# Editing an antibody against the B5 domain of a phenylalanine–tRNA ligase

The antibody covered a largely helical surface on the B5 domain of the phenylalanine–tRNA ligase beta subunit from Mycoplasma mycoides subsp. mycoides SC. That surface combined exposed leucines, acidic side chains, an arginine and tyrosines. All structures and binding effects described here were computed, and none was measured.

Target sequence: KNKQSLEIKLNEINDLLGTNLTIKQIKSLFKHLDFKITNKDDLLDFQIDQNRIDITSKNDLCEEVARLYSYDKIDE

Starting antibody Fv: VH: QVQLQQSGPEDVKPGASVKISCKASGYSITTSGLIYNWVKQSPGKGLEWLAHIWPSGMTRYNPSLKSRATLTVDKSSSTVYLELRSLTSEDSSVYYCARSDIKKTGFALDYWGQGTTVTVSS VL: DIVMTQTPSSLPVSLGDQASISCRSSQSLLASNGKNYLEWYLQKPGQSPKLLIYKASNRFSGVPDRFSGSGSGTDFTLKISRVEAEDLGIYYCFQDTQYPFTFGAGTKLELK

In silico complex, binder last:
Amino acid sequence: KNKQSLEIKLNEINDLLGTNLTIKQIKSLFKHLDFKITNKDDLLDFQIDQNRIDITSKNDLCEEVARLYSYDKIDE
Amino acid sequence: QVQLQQSGPEDVKPGASVKISCKASGYSITTSGLIYNWVKQSPGKGLEWLAHIWPSGMTRYNPSLKSRATLTVDKSSSTVYLELRSLTSEDSSVYYCARSDIKKTGFALDYWGQGTTVTVSS
Amino acid sequence: DIVMTQTPSSLPVSLGDQASISCRSSQSLLASNGKNYLEWYLQKPGQSPKLLIYKASNRFSGVPDRFSGSGSGTDFTLKISRVEAEDLGIYYCFQDTQYPFTFGAGTKLELK
Repeated sequence: KNKQSLEIKLNEINDLLGTNLTIKQIKSLFKHLDFKITNKDDLLDFQIDQNRIDITSKNDLCEEVARLYSYDKIDE
Repeated sequence: QVQLQQSGPEDVKPGASVKISCKASGYSITTSGLIYNWVKQSPGKGLEWLAHIWPSGMTRYNPSLKSRATLTVDKSSSTVYLELRSLTSEDSSVYYCARSDIKKTGFALDYWGQGTTVTVSS
Repeated sequence: DIVMTQTPSSLPVSLGDQASISCRSSQSLLASNGKNYLEWYLQKPGQSPKLLIYKASNRFSGVPDRFSGSGSGTDFTLKISRVEAEDLGIYYCFQDTQYPFTFGAGTKLELK
């Protein structure tokens, strides 16, 4: 059972995606998912959905953000 | 025009390593949101997704590779590499590089290289 | 791993026919955001695969409108309204919902 929490800075996400997303926008990407996102300044803390045993590192989390971001850009 | 040009065919012996290149042209390989994938096609068989790499160097591998593969990016030459180690006859296949554009089509494989034939003969 | 099952394995047609190819997944491809991460590729003889359809129903740039994708969850269909000679080859479905990403075994579209 995965009860992991992962920290990541806003610029780590934006550097990967080549974007200028705000923390509000990142939280919005996850609004329908069982992730809890809190922040202090630009440091985000993600409480990972317990069923997502595949997300165990920053890299895994970044790929999830990328997936959700790409989906929003290609909405019907 | 987006193009992916792969290195030529490889004839190697069991136990050897091979390093296949995939050179991007028509755009910067470091464009954010682009992901480079490798796909294997065995003779007379289907396709198997092997791995992908982001321009940052971040990677993900299919467990079927059993840690025998390494992907790298050389930004100065706009080239992505697949190194396969400890080759057996089961590795004899055509290997494709393929691109994903996370900002447009997601993880779909939108443009493919021409393929590189690897033959492992005992 | 998600297993992708394509039917039929071979589909003989005459030019101008409508063709329909099925792809079923062992697990739902419907993401929590309501979208299906399924693609269709065509590999013509002697060529690399080419992307036709992404996210179940979106035609990739340059793909003729005689190609359409549909389906959700575990059942997906690719239709070709009027088969042309350039459409002959092997069609693969592909899921990118869950690692490792996986392909179906292919459906060969060939002349009778």

Binder residues are marked HC (heavy chain) or LC (light chain) and numbered sequentially along each chain. Residues without a chain label belong to the target.

At the start, HC His52, HC Trp54 and LC Tyr99 hydrogen-bonded to Glu63, while HC Arg60 formed salt bridges with Asp60 and Glu63. HC Phe107 lay against Arg67, and several LC side chains gathered around Tyr71. Each mutant was built from and compared with the template, meaning the best design up to that point.

## The heavy-chain loops at Leu16 and Arg67

Within the binder, HC Ser32Gly + HC Ser56Val increased the predicted affinity for the target. In CDR-H1, HC Ser32 had grazed Leu16, Leu17 and Gly18, and the glycine also brushed Asp15. In CDR-H2, the valine kept the serine's faint contact with Leu16. Glycine may let its loop settle closer, and valine is a more hydrophobic neighbour for leucine, but neither edit was tested alone. Both were carried forward into the template.

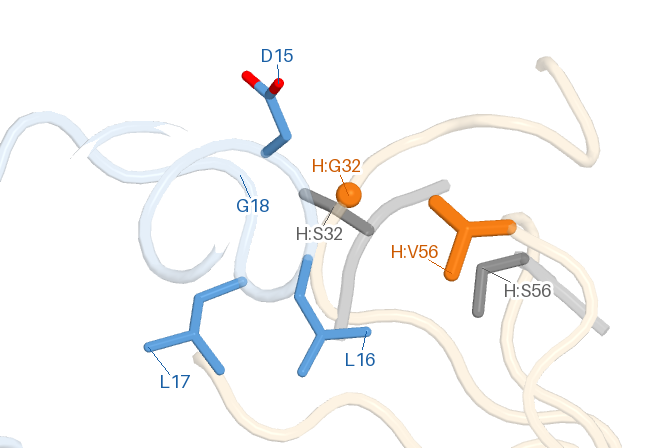
HC Ser32Gly + HC Ser56Val beside target Asp15, Leu16, Leu17 and Gly18, with old side chains gray, new ones orange and target residues blue. Each close-up shows one of several predicted models, with close polar atoms joined by dashes; the text follows the consensus of the predictions, so the two can differ.

Under the HC Gly32Leu + HC Phe107Leu variant, interaction with the target was predicted to be strongly disfavoured. No reliable binding arrangement emerged. Leucine may have crowded the Asp15–Gly18 stretch that the glycine skimmed, while the CDR-H3 edit removed the aromatic ring that had rested on Arg67. Either could have been responsible, and the template was kept.

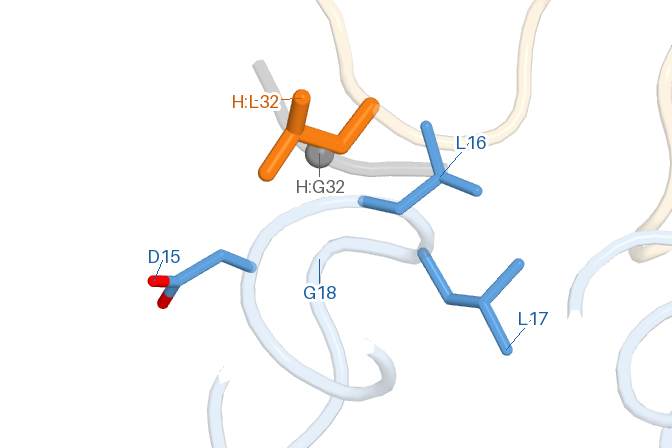
HC Gly32Leu beside target Asp15, Leu16, Leu17 and Gly18.

In the models, HC Gly33Asp + LC Tyr54Phe appeared to compromise binding severely. The antibody could not be placed with confidence. In the template, HC Gly33 made backbone-to-backbone hydrogen bonds with Leu16 and Leu17, a close approach that probably left little room for a charged side chain. The LC framework edit only removed a hydroxyl from a ring lying on Ile74, though this pair could not separate the two effects.

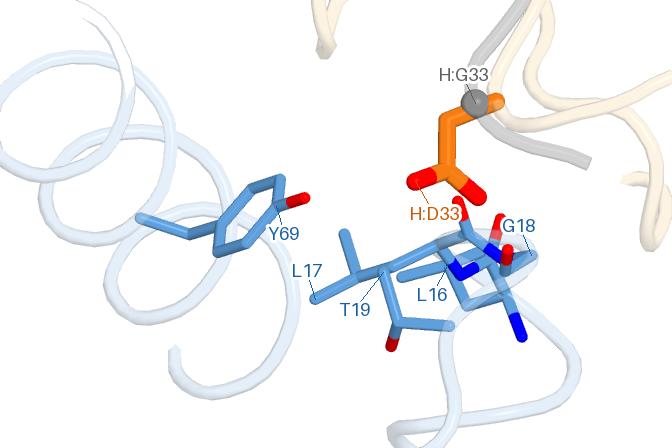
HC Gly33Asp laid onto the template's pose, near target Leu16, Leu17, Gly18, Thr19 and Tyr69.

## CDR-H3 and CDR-L2

The HC Gly106His + HC Phe107Tyr change left the predicted affinity about the same. Where the glycine had hardly reached Ser70, histidine hydrogen-bonded to it and lay against both Ser70 and Tyr71. The tyrosine traded packing on Arg67 for a hydrogen bond to Glu63. HC Ile102 and LC Asn33 gained hydrogen bonds, but LC Tyr37 and LC Asp96 lost their contacts with Arg67. Gains and losses seem to have cancelled, and the template stayed.

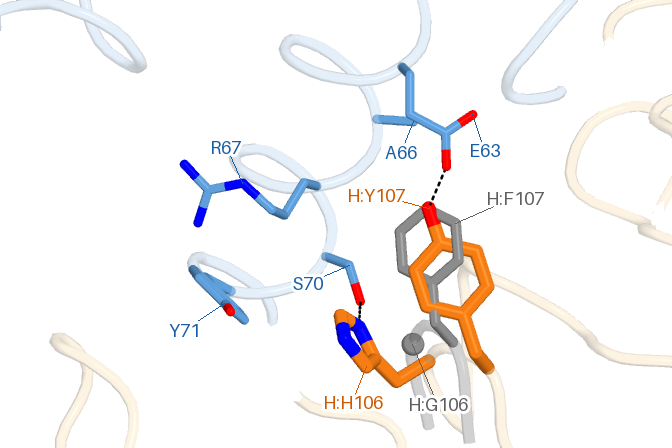
HC Gly106His + HC Phe107Tyr with target Glu63, Ala66, Arg67, Ser70 and Tyr71.

With HC Phe107Tyr alone, the modelled interaction was essentially unaffected. The ring remained on Arg67, added contact with Ala66, and the residue hydrogen-bonded to the Glu63 backbone. Elsewhere, LC Lys35 lost a salt bridge with Asp75 and LC Lys55 left Ile74. A buried hydroxyl must give up its bonds to water, which may be another reason the new bond brought no net benefit. The edit was not kept.

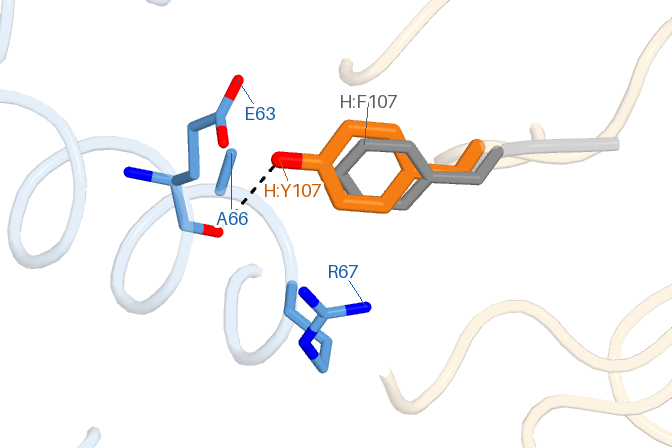
HC Phe107Tyr with target Glu63, Ala66 and Arg67.

According to the predictions, LC Ala56Val appeared to boost binding. Neither alanine nor valine at this CDR-L2 position made lasting contact with the target, so the contacts did not explain the gain. The larger side chain might have steadied the loop that presents LC Lys55. This mutant became the template.

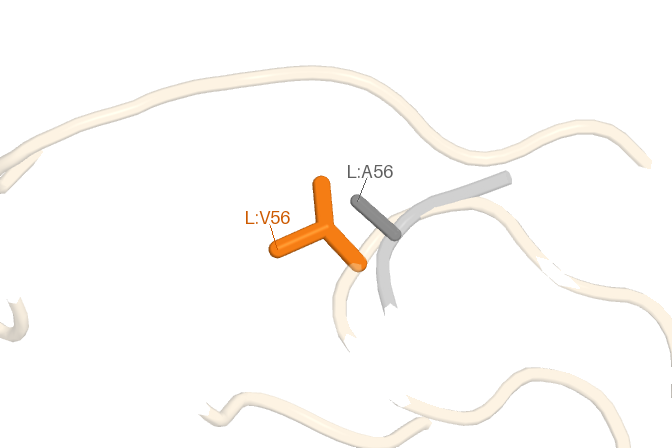
LC Ala56Val, with no target residue close enough to be drawn.

## Around Gly18, Glu63 and Ser70

Within the binder, HC Trp54Tyr + HC Lys103Leu made little difference to the predicted affinity. In CDR-H2, tyrosine kept the tryptophan's packing on Leu16 and Glu63 and its hydrogen bond to Glu63, though it no longer reached Ala66. In CDR-H3, lysine had touched Gly18 and bonded to its backbone, whereas leucine rested on Thr19 and Tyr69. HC Gly33 lost its bond to Leu16 and HC Ile102 left Ser70, while HC Phe107 and LC Asn58 gained packing. This looked like an even exchange, and the template stood.

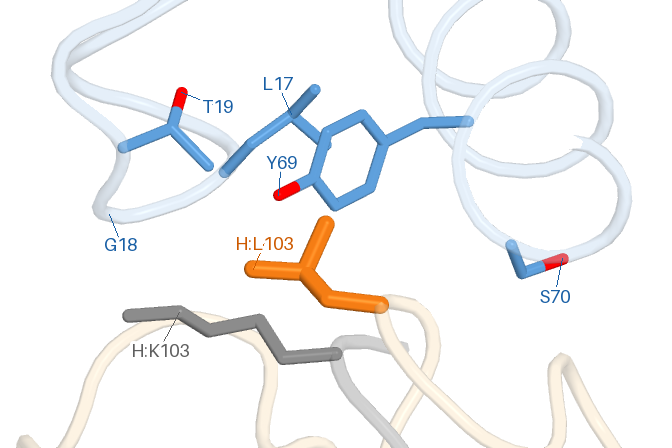
HC Lys103Leu near target Leu17, Gly18, Thr19, Tyr69 and Ser70.

Under the HC Gly33Gln variant, binding was predicted to be disfavoured. Glutamine lay against Gly18 and hydrogen-bonded to its backbone, but the glycine's main-chain bond with Leu16 disappeared, as did the bond from HC Lys103 to Gly18. Some new packing elsewhere did not compensate. The side chain seems to have displaced existing interactions to make its own.

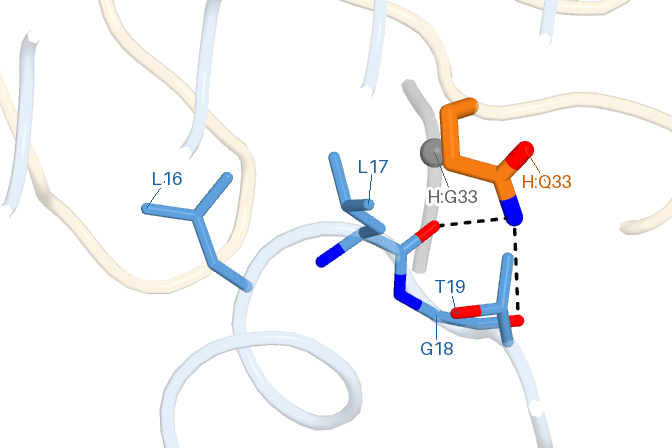
HC Gly33Gln beside target Leu16, Leu17, Gly18 and Thr19.

In the calculations, HC Gly106Arg + LC Lys55Arg appeared to compromise binding heavily. No dependable pose was found. LC Lys55 had bonded to the Ser70 backbone and lain along Ser70, Tyr71 and Ile74, while HC Gly106 just grazed Ser70. Two bulky positive groups converging there may have crowded and repelled each other, but their separate effects were unknown.

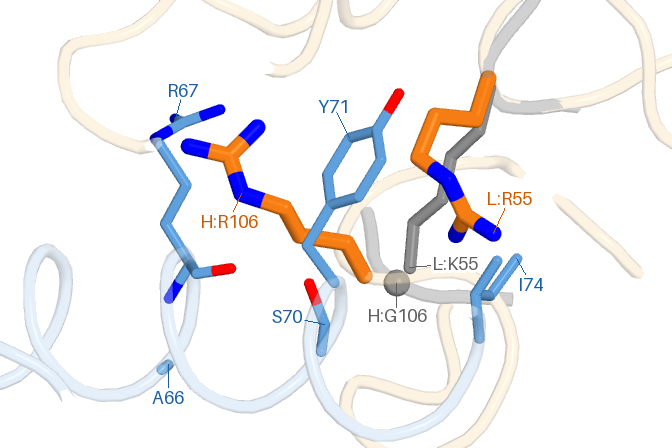
LC Lys55Arg + HC Gly106Arg laid onto the template's pose, near target Ala66, Arg67, Ser70, Tyr71 and Ile74.

The HC Met58Leu + HC Ile102Tyr change greatly decreased the predicted affinity. The flexible CDR-H2 methionine had spanned Leu16, Asn59, Cys62 and Glu63, whereas the branched leucine reached only Asn59. In CDR-H3, isoleucine had sat against Ala66, Tyr69 and Ser70. Tyrosine instead lay on Ala66 and Arg67 and made backbone-involving hydrogen bonds with Glu63, Arg67 and Ser70, while LC Lys55 lost its bond to Ser70. The new bonds apparently could not replace the lost fit, although neither edit was isolated.

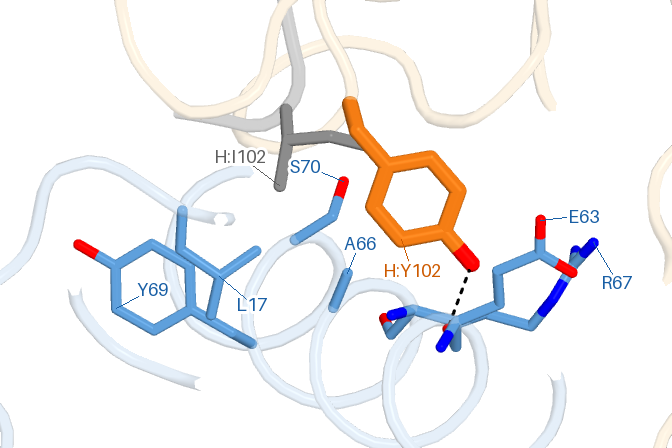
HC Ile102Tyr with target Leu17, Glu63, Ala66, Arg67, Tyr69 and Ser70.

With HC Gly33Ser + HC Gly106Trp, the modelled interaction was disfavoured. Serine lost the backbone bond with Leu16 and found no steady replacement. Tryptophan reached Ala66 and Arg67, and the antibody shifted on the target. LC Ala31 and LC Asn33 gained contacts with Arg67, but HC His52 and HC Trp54 both lost their hydrogen bonds to Glu63. Filling these glycine sites probably pushed the binder out of register.

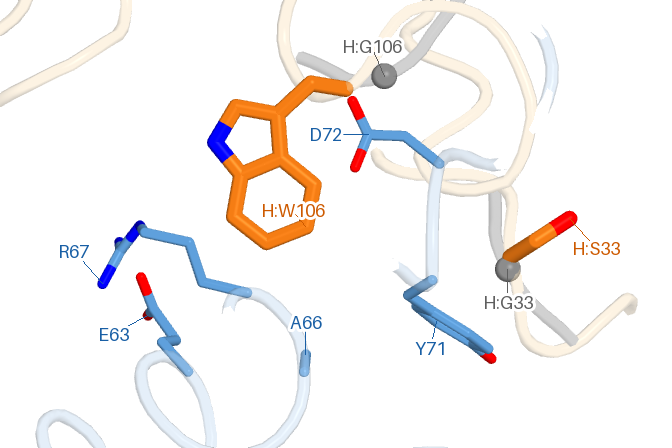
HC Gly106Trp + HC Gly33Ser near target Glu63, Ala66, Arg67, Tyr71 and Asp72, with the old binder laid onto the new pose.

By the predictions, HC Trp54Phe + LC Ser32Arg appeared to compromise binding. Phenylalanine rested on Leu17 and Glu63 but had no donor for the Glu63 hydrogen bond. In CDR-L1, arginine formed a salt bridge with Asp34 in place of the serine's hydrogen bonds to Arg52 and Glu64. HC His52 also lost its bond to Glu63, and HC Gly33 its bond to Leu16. The salt bridge seems to have been a poor trade for these losses.

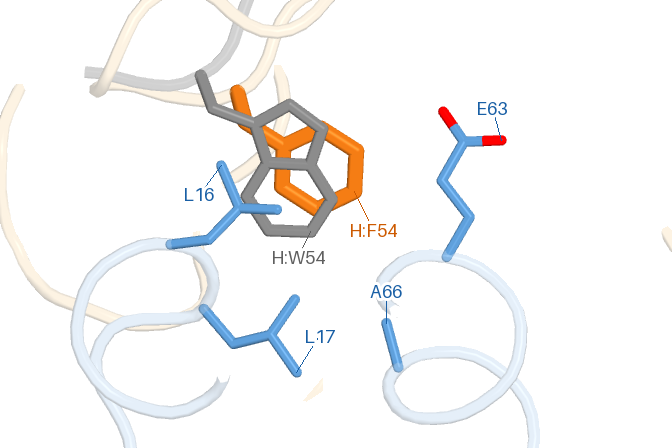
HC Trp54Phe with target Leu16, Leu17, Glu63 and Ala66.

On its own, HC Trp54Phe decreased the predicted affinity. The ring still lay on Leu16 and Glu63, but the Ala66 contact and the hydrogen bond to Glu63 were gone. Tyrosine had also lost Ala66, yet it kept the bond and was tolerated in its paired mutant. The comparison suggests that this position needs an aromatic side chain able to donate a hydrogen bond.

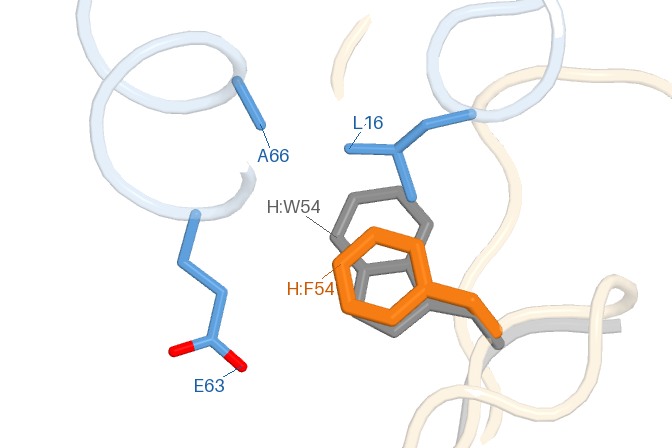
HC Trp54Phe alone, with target Leu16, Glu63 and Ala66.

Under the HC Gly33Asp variant, interaction was predicted to be strongly disfavoured. Again no trustworthy pose emerged, so this edit could do the damage without LC Tyr54Phe. Every mutant with aspartate, glutamine or serine here had fared worse, which suggests that the close backbone approach to Leu16 depends on glycine's small size or flexibility.

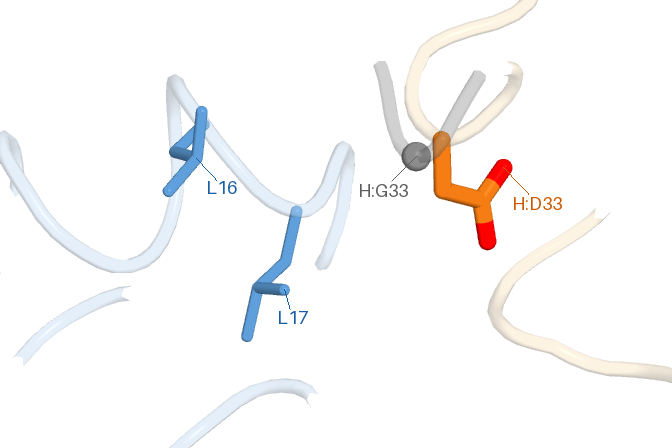
HC Gly33Asp beside target Leu16 and Leu17.

## The light-chain loops and CDR-H1

In the models, HC Gly106Ser + LC Ser32Asp appeared to compromise binding. The new HC serine only brushed Arg67 and Ser70. The LC aspartate formed a salt bridge with Arg52, but gave up the hydrogen bond to Glu64 and sat near the like-charged Asp49. A neutral hydroxyl may suit this patch of mixed charges better than either charge, although both LC Ser32 replacements came with a second edit.

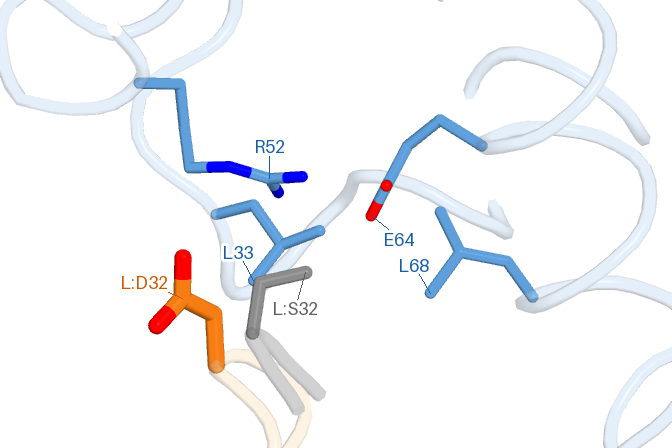
LC Ser32Asp among target Leu33, Arg52, Glu64 and Leu68.

Within the binder, LC Asn36Asp did not appreciably alter the predicted affinity. The CDR-L1 asparagine had only skimmed Tyr71, and the aspartate made a backbone hydrogen bond to it. Asparagine had made such a bond in the starting design, so it probably owed little to the new charge. The template was retained.

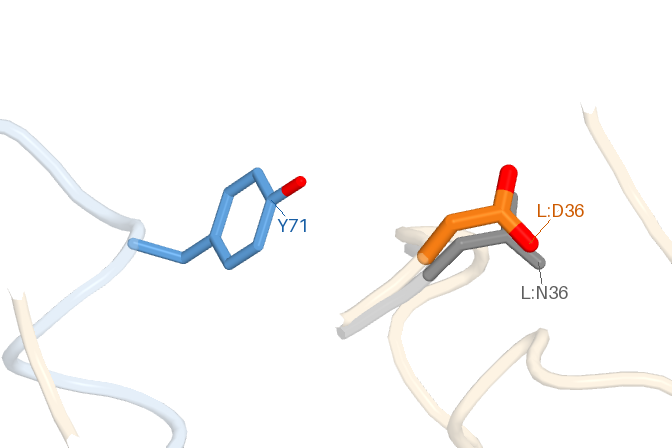
LC Asn36Asp beside target Tyr71.

With LC Phe101Arg, interaction with the target was predicted to be favoured. The CDR-L3 phenylalanine had made only glancing contact with Arg67. Arginine brought a like charge close to that residue, and LC Tyr99 stopped packing on Glu63. These contacts did not account for the improvement. Longer-range attraction to the target's acidic residues was one untested possibility. The edit joined the template.

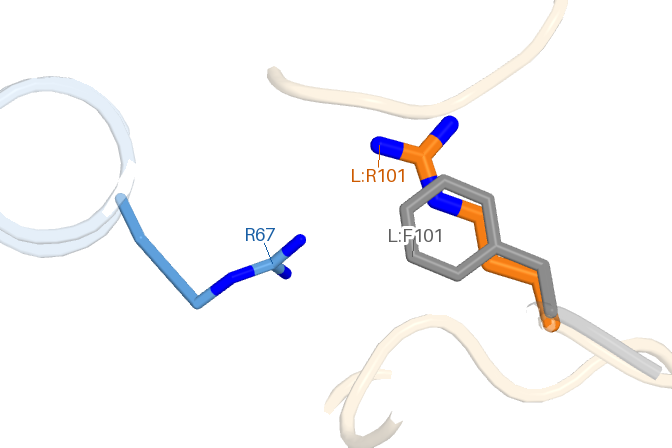
LC Phe101Arg beside target Arg67.

According to the predictions, HC Thr31Glu appeared to be neutral. Neither side chain at this CDR-H1 position held a steady contact with the target, so the added charge probably faced solvent. The template was unchanged.

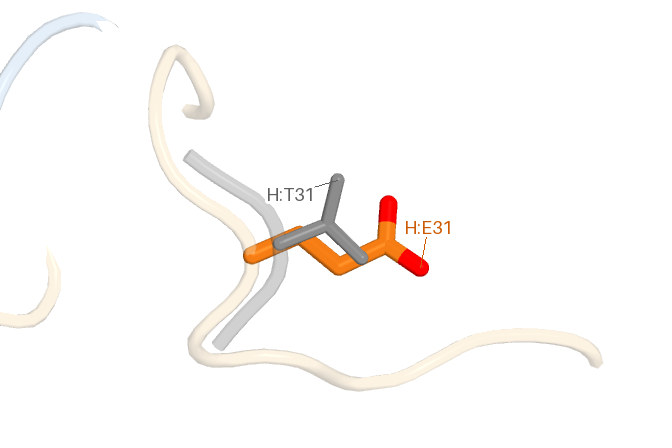
HC Thr31Glu, with no target residue near enough to be drawn.

## The whole interface

The best design carried HC Ser32Gly + HC Ser56Val + LC Ala56Val + LC Phe101Arg. It was predicted to bind far better than the starting antibody, with moderate confidence in the modelled interface.

Final antibody Fv: VH: QVQLQQSGPEDVKPGASVKISCKASGYSITTGGLIYNWVKQSPGKGLEWLAHIWPVGMTRYNPSLKSRATLTVDKSSSTVYLELRSLTSEDSSVYYCARSDIKKTGFALDYWGQGTTVTVSS VL: DIVMTQTPSSLPVSLGDQASISCRSSQSLLASNGKNYLEWYLQKPGQSPKLLIYKVSNRFSGVPDRFSGSGSGTDFTLKISRVEAEDLGIYYCFQDTQYPRTFGAGTKLELK

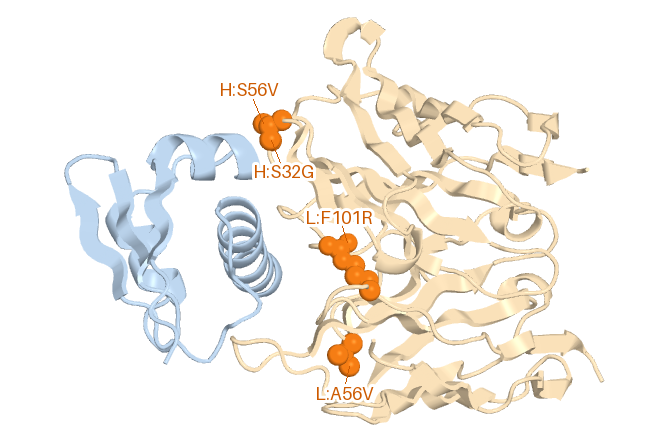
The final complex, with the target pale blue, the binder pale orange and side chains that differ from the start as orange spheres.

The predictions favoured a binder that surrounded Glu63 with hydrogen-bond donors and positive charge: HC His52, HC Trp54, HC Arg60 and LC Tyr99. At HC position 54 they favoured an aromatic donor, and at HC position 33 a glycine that let the backbone meet Leu16. HC Met58 and HC Ile102 supplied hydrophobic packing, and either phenylalanine or tyrosine at HC position 107 covered Ala66 and Arg67. On the light-chain side, the favoured design held LC Tyr37, LC Lys35 and LC Lys55 against Tyr71, with the neutral LC Ser32 bonded to Glu64.

The predicted gains came from positions with little or no direct contact, while the central residues stayed intact. The predictions argued against any side chain at HC position 33 and against removing a donor from Glu63. Less firmly, because the edits came in pairs, they discouraged charge at LC position 32 and arginine or tryptophan at HC position 106. A new hydrogen bond or salt bridge brought no predicted benefit when established contacts were lost to make it.